Scientist: Which surface does this binder cover?

Colleague: An exposed strand edge and the neighbouring loops of a bacterial DUF3850 domain-containing protein.

Scientist: The target sequence is: MSKTHHLKTDHDMFRAVIAGKKTCEIRFDDRGFKVGDTLILKETLYTGEEMKGSESMPLIYTGYEHMTKIKHILRGPVYGLMEGWVILSI

The starting minibinder is: MSKKFTEKDVEKVLKFAKKALEKAKKTGGSLTLQLDKKGKIVIVIGRSPEALERSLPRGGTGLIKIDPNIPPEEIEKAVREFFKLANQ

Co-folded model of the target and the binder:
């Protein structure tokens, strides 16, 4: 059974995915990603870096989403990718 | 200890809520404020009921919806009502 995962994606990375320029996601796999699973990328208004630089931060979703599927998974540790981290081809 | 929100938090959220509301007006969406299970304040620009449901945290508290046509003088009241619920 395939699963659906919801992932926060900052506006720059979201735009790159929509444009076809960014074809991967780098994530800590705390939920059991598998090939064939669906990803719903949810655009946030501010980047993760901008949110970390602020003491008090609302998480702001723009309401735009993009649905895609996992085609391949590269699992760390390998090539500098740490254990527990994955690169998801989409 | 339970997280308590201060006047500093209210001012920051009000600032961000006003900015998000400007974007919601441009796209015809509403604005929703909620506190998620981890205590993080989440603001969602609701573009459709389906997208809104997927973006809102489940099991959160303090849900307040703000119509994009809200009179400006009522925005602060709505934000403060959210914090009243969030601080319960």

How do they meet?

Colleague: The binder's second strand pairs with target Leu59 and Tyr61, flanked by its first two helices. Every structure and outcome here is computed, with nothing measured. Each candidate is compared with the reference, the best binder so far.

Scientist: What does I43T do to the binder?

Colleague: It ranks lower. Ile43, in the pairing strand, rests against target Pro58 and Ile60 while its backbone bonds to Leu59 and Tyr61. Threonine gives no reliable pose, perhaps being too small and polar for that greasy patch.

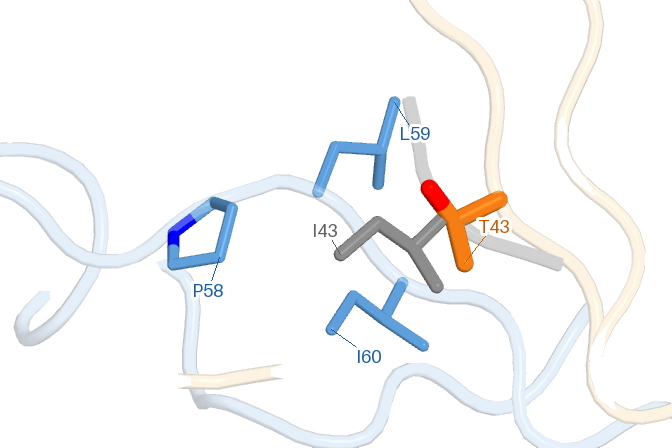
I43T near target Pro58, Leu59 and Ile60, with the old side chain gray, the new one orange and target residues blue. The close-ups each come from a single predicted structure, whose polar contacts are dashed; the text goes by what most predictions agree on, which may be fewer bonds.

Scientist: And K23Y, in the first helix?

Colleague: Predicted affinity rises sharply, making this the reference. Lysine touched only target Leu45. Tyrosine also reaches Thr62 and Tyr64 and hydrogen-bonds to Arg15. A ring probably covers this patch better than a flexible chain.

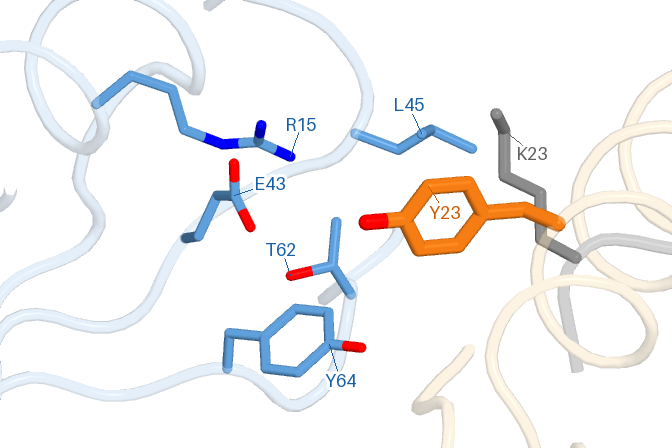
K23Y with target Arg15, Leu45, Thr62 and Tyr64.

Scientist: What about Y23E, I43V, I45G and R54A together?

Colleague: The candidate ranks far lower, with no dependable pose. It removes the new ring, trims two side chains on the pairing strand and deletes the second helix's salt bridge to target Glu65. Any of these could matter.

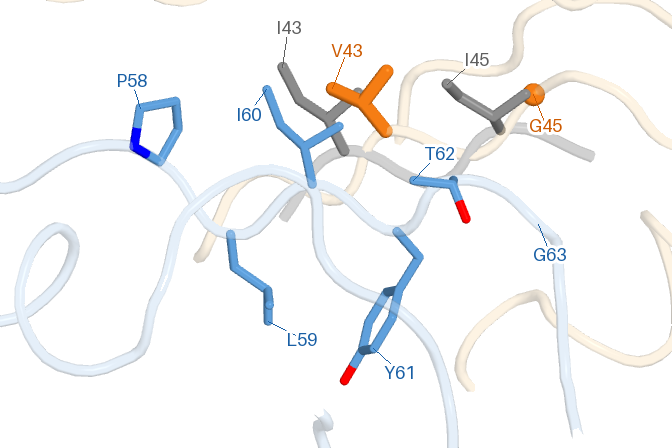
I43V and I45G along target Pro58 to Gly63.

Scientist: How do F16Y, I41V, A51Q and I66L fare?

Colleague: The modelled interface improves, and all four enter the reference. In the first helix, Tyr16 keeps phenylalanine's contacts with target Tyr46, Met57 and Pro58 and adds Ile60. In the second, Gln51 meets target Gly63 and Glu65, which alanine only grazed. Val41 preserves the strand pairing, and Leu66 makes no lasting target contact. No single change can take the credit.

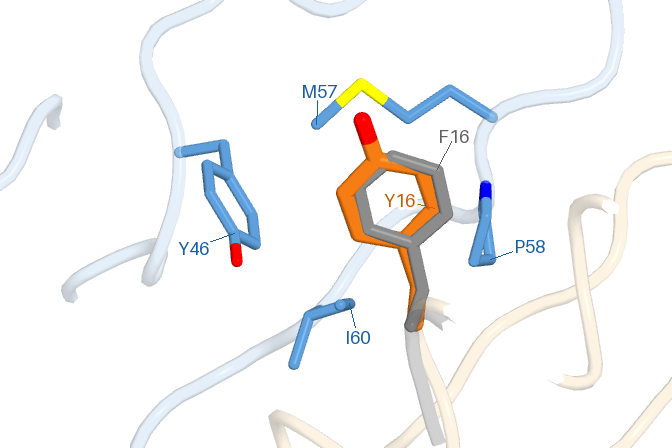
F16Y among target Tyr46, Met57, Pro58 and Ile60.

Scientist: Suppose we combine A20G, Y23L, V41P and V44I.

Colleague: Predicted affinity falls steeply, and the binder cannot be placed reliably. Proline lacks the amide hydrogen used in strand pairing, so it may disrupt the bonding to target Leu59. Glycine can loosen a helix, and the ring at 23 is gone too, so the cause stays open.

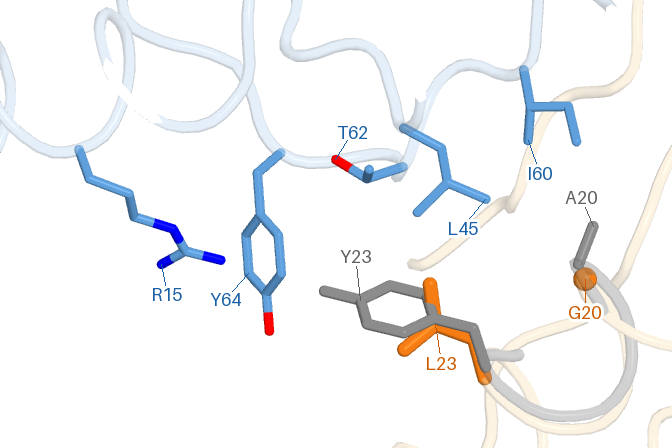
Y23L and A20G near target Leu45, Ile60, Thr62 and Tyr64.

Scientist: What happens with S55F, in the second helix?

Colleague: It is predicted to be helpful and joins the reference. Serine touched target Tyr61 and hydrogen-bonded to Glu65. Phenylalanine gives up that bond but spreads across Lys42, Tyr61, Gly63 and Glu65. The wider coverage seems to outweigh the bond and a few lost neighbouring contacts.

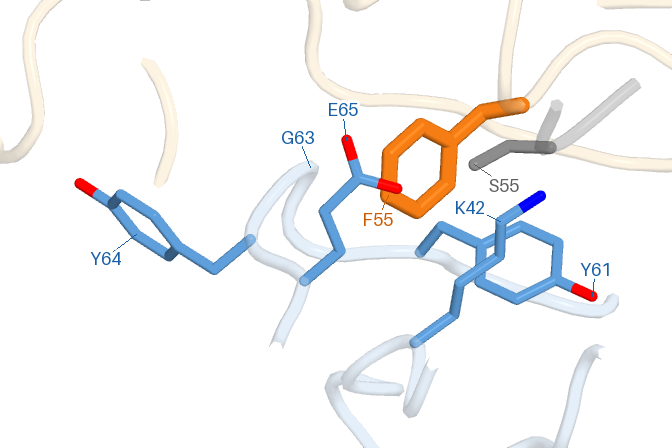
S55F against target Lys42, Tyr61, Gly63 and Glu65.

Scientist: And Q51H, in the same helix?

Colleague: The modelled interface deteriorates. Glutamine lay against target Gly63 and hydrogen-bonded to its backbone, whereas histidine merely brushes Glu65. The stiffer ring probably cannot place a donor in the same spot.

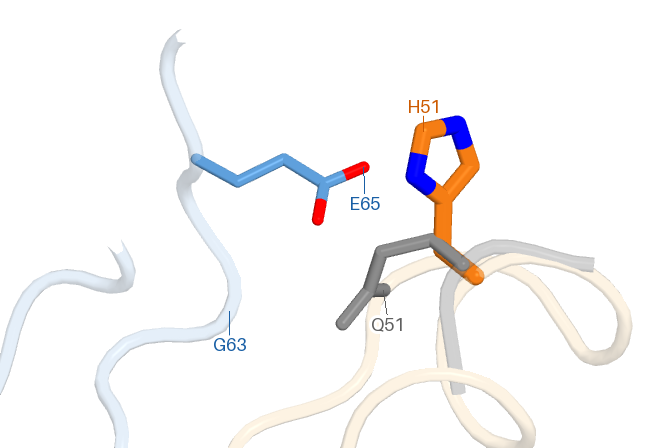
Q51H beside target Gly63 and Glu65.

Scientist: How about Y23E, V41I, R47L and F55S?

Colleague: That set ranks far lower and yields no trustworthy pose. It removes two rings that each helped alone, plus the hydrogen bond from the binder's loop residue Arg47 to the backbone of target Thr62. Their shares cannot be separated.

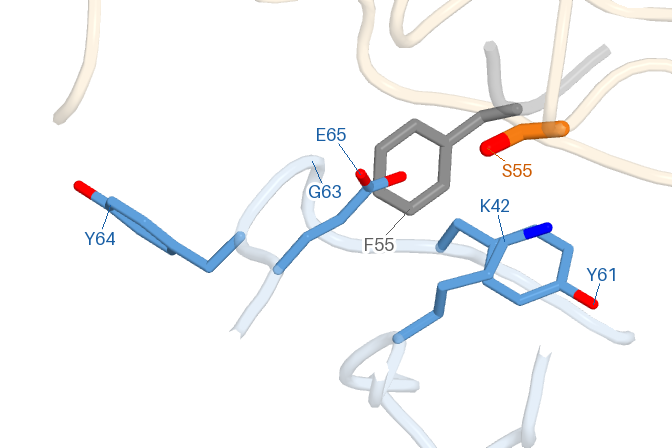
F55S near target Lys42, Tyr61, Gly63 and Glu65.

Scientist: What does I43Q do?

Colleague: Predicted affinity drops a long way, and no reliable pose emerges. A polar amide is probably a poor substitute for isoleucine against target Pro58 and Ile60.

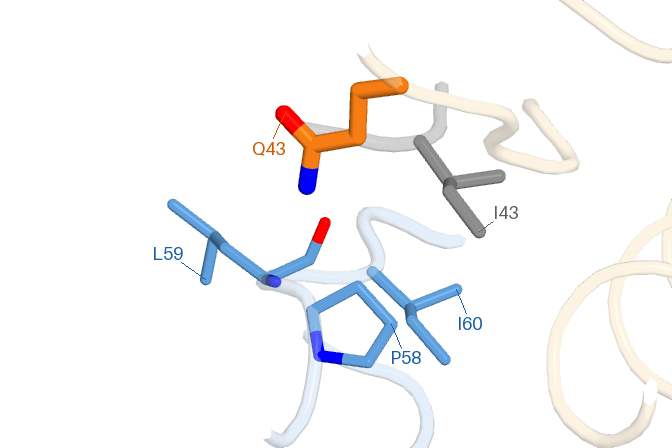
I43Q laid onto the earlier design's pose, by target Pro58, Leu59 and Ile60.

Scientist: And K19F, in the first helix?

Colleague: It is predicted to be harmless but no help, so the reference stays. Lysine leaned on target Tyr46, and phenylalanine hardly reaches it. That contact appears to count for little.

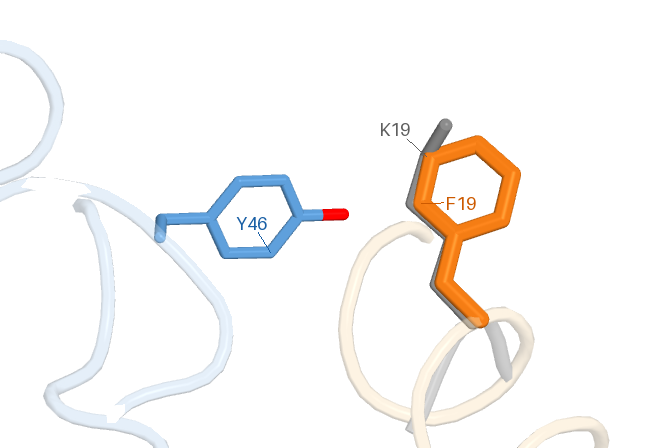
K19F next to target Tyr46.

Scientist: What about I43T on the present reference?

Colleague: It ranks far lower. The pose shifts, and threonine keeps target Ile60 and the Tyr61 backbone bond but loses Pro58 and Leu59. Binder Lys40 and Val41 lose contacts too, suggesting that isoleucine holds this end of the strand in place.

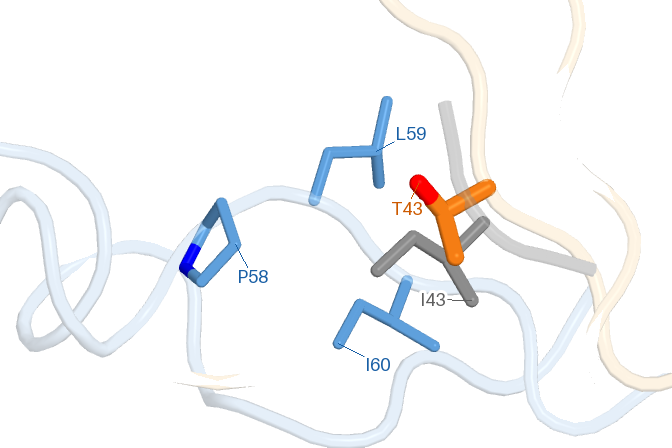
I43T with target Pro58, Leu59 and Ile60.

Scientist: Take D9H, K12A, I43R and R54N together.

Colleague: They are predicted to be very harmful, leaving no dependable pose. Arginine brings charge to the hydrophobic patch at target Pro58 and Ile60, a plausible cause. But binder Lys12's hydrogen bonds and Arg54's salt bridge are removed as well.

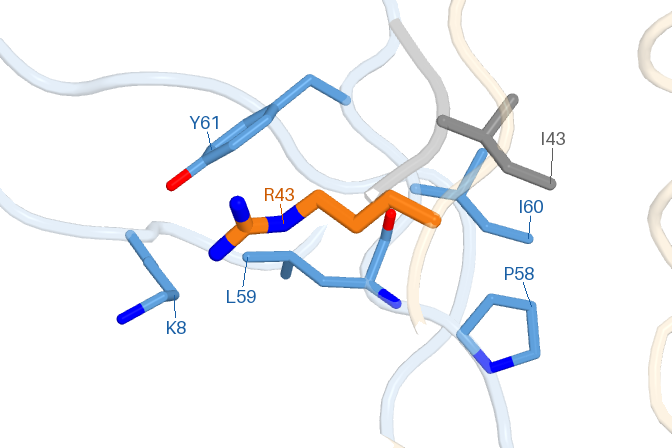
I43R laid onto the earlier design's pose, near target Pro58 to Tyr61.

Scientist: What of K40N, early in the pairing strand?

Colleague: Predicted affinity holds level, and the reference stands. Lysine touched target Leu59 and hydrogen-bonded to the backbone of Met57. Asparagine makes no lasting contact, so those interactions look dispensable.

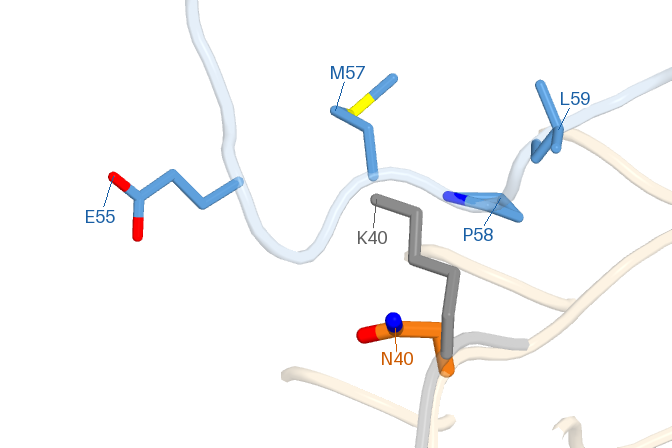
K40N near target Met57, Pro58 and Leu59.

Scientist: And K12V, in the first helix?

Colleague: It ranks higher and becomes the reference. Lysine hydrogen-bonded to target Ser54 and Ser56, while valine nestles against Ser56 and Met57. Binder Ala20 also takes over from Tyr16 in touching target Ile60. Compact nonpolar contact may be worth more here than bonds that compete with water.

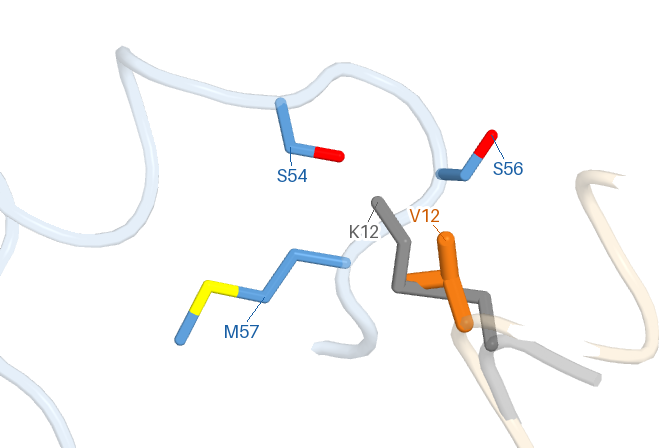
K12V by target Ser54, Ser56 and Met57.

Scientist: How does Y23H compare?

Colleague: It ranks about level, so tyrosine stays. Histidine keeps target Leu45 and Thr62 but loses Tyr64 and the bond to Arg15. This suggests that the ring's coverage matters more than that bond.

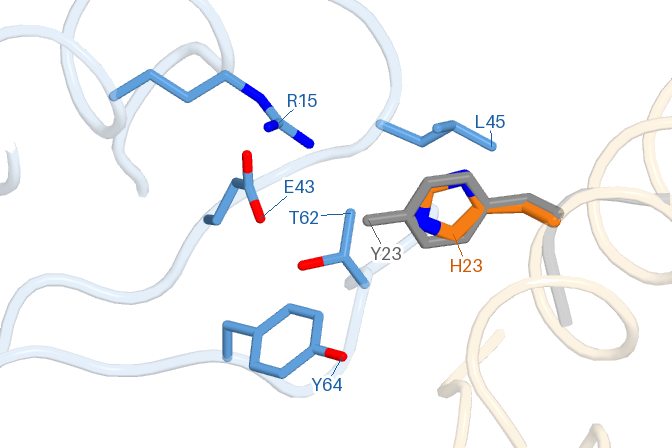
Y23H with target Arg15, Leu45, Thr62 and Tyr64.

Scientist: What about R47V, in the loop?

Colleague: The modelled interface deteriorates badly. Arginine lay along target Tyr64 and bonded to the backbone of Thr62. Valine holds neither contact, presumably being too short and lacking a side-chain donor. Gains elsewhere fail to compensate.

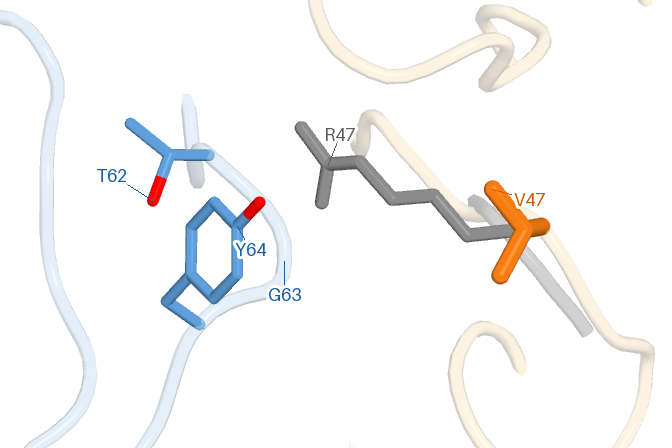
R47V near target Thr62, Gly63 and Tyr64.

Scientist: And K40E, I43L, R54H and F55Y together?

Colleague: Predicted affinity falls. Glu40 loses the bond to target Met57, while Leu43 keeps isoleucine's contacts. His54 trades the salt bridge with target Glu65 for a hydrogen bond, and Tyr55 also bonds to Glu65 but leaves Gly63. The lost charge pair may contribute, though no change is isolated.

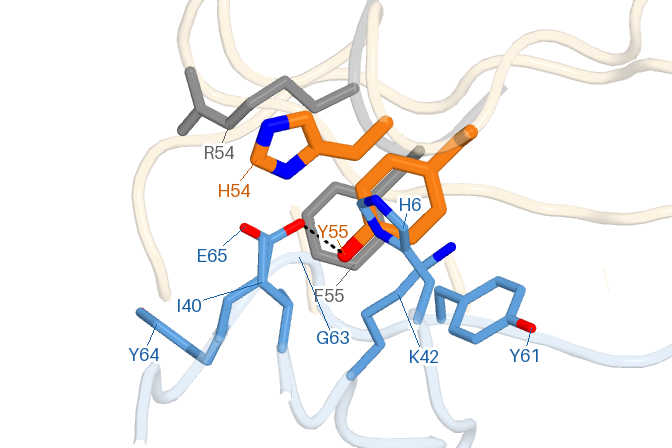
F55Y and R54H near target His6, Lys42, Tyr61 and Glu65.

Scientist: What does K19I do?

Colleague: The ranking is essentially unchanged, and it is not carried forward. Lysine only skims target Tyr46 in this reference, and isoleucine skims Leu45 and Tyr46. The position seems peripheral.

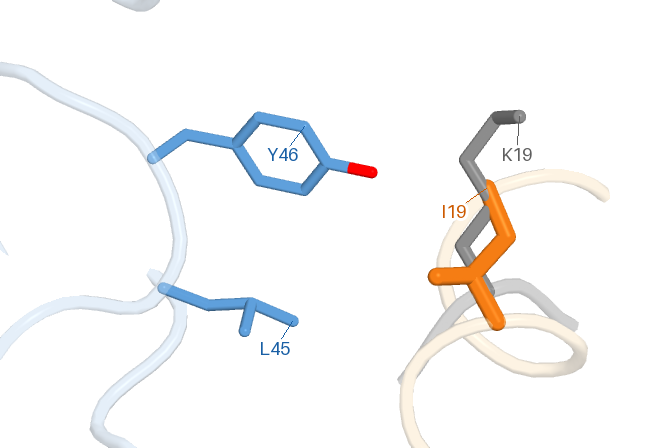
K19I beside target Leu45 and Tyr46.

Scientist: Which design is best overall?

Colleague: The one carrying K12V, F16Y, K23Y, I41V, A51Q, S55F and I66L. It ranks far higher than the start, and its modelled interface is predicted with confidence.

Its sequence is: MSKKFTEKDVEVVLKYAKKALEYAKKTGGSLTLQLDKKGKVVIVIGRSPEQLERFLPRGGTGLIKLDPNIPPEEIEKAVREFFKLANQ

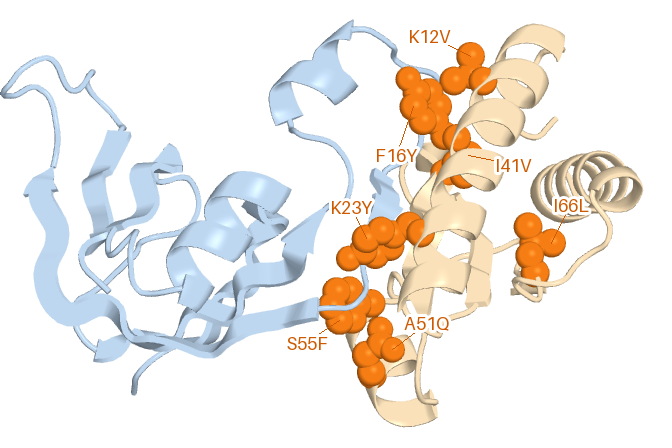
The final complex, with the target pale blue, the binder pale orange and side chains that differ from the start as orange spheres.

Scientist: So what does this target want from a binder?

Colleague: The predictions favor a strand paired with target Leu59 and Tyr61, with binder Ile43 covering Pro58 and Ile60. Around it, they favor a ring at binder position 23 over target Leu45 and Thr62, phenylalanine at 55 over target Tyr61 and its neighbours, and compact valine at 12 against target Met57. Long hydrogen-bond donors suit binder positions 47 and 51, where arginine and glutamine can reach the backbone of target Thr62 and Gly63.

Binder Tyr16 and the Arg54 salt bridge look worth keeping, though neither is changed alone, while positions 19 and 40 appear tolerant. The predictions argue against polar side chains at 43, a short hydrophobic one at 47, histidine at 51 and, less certainly, proline in the pairing strand.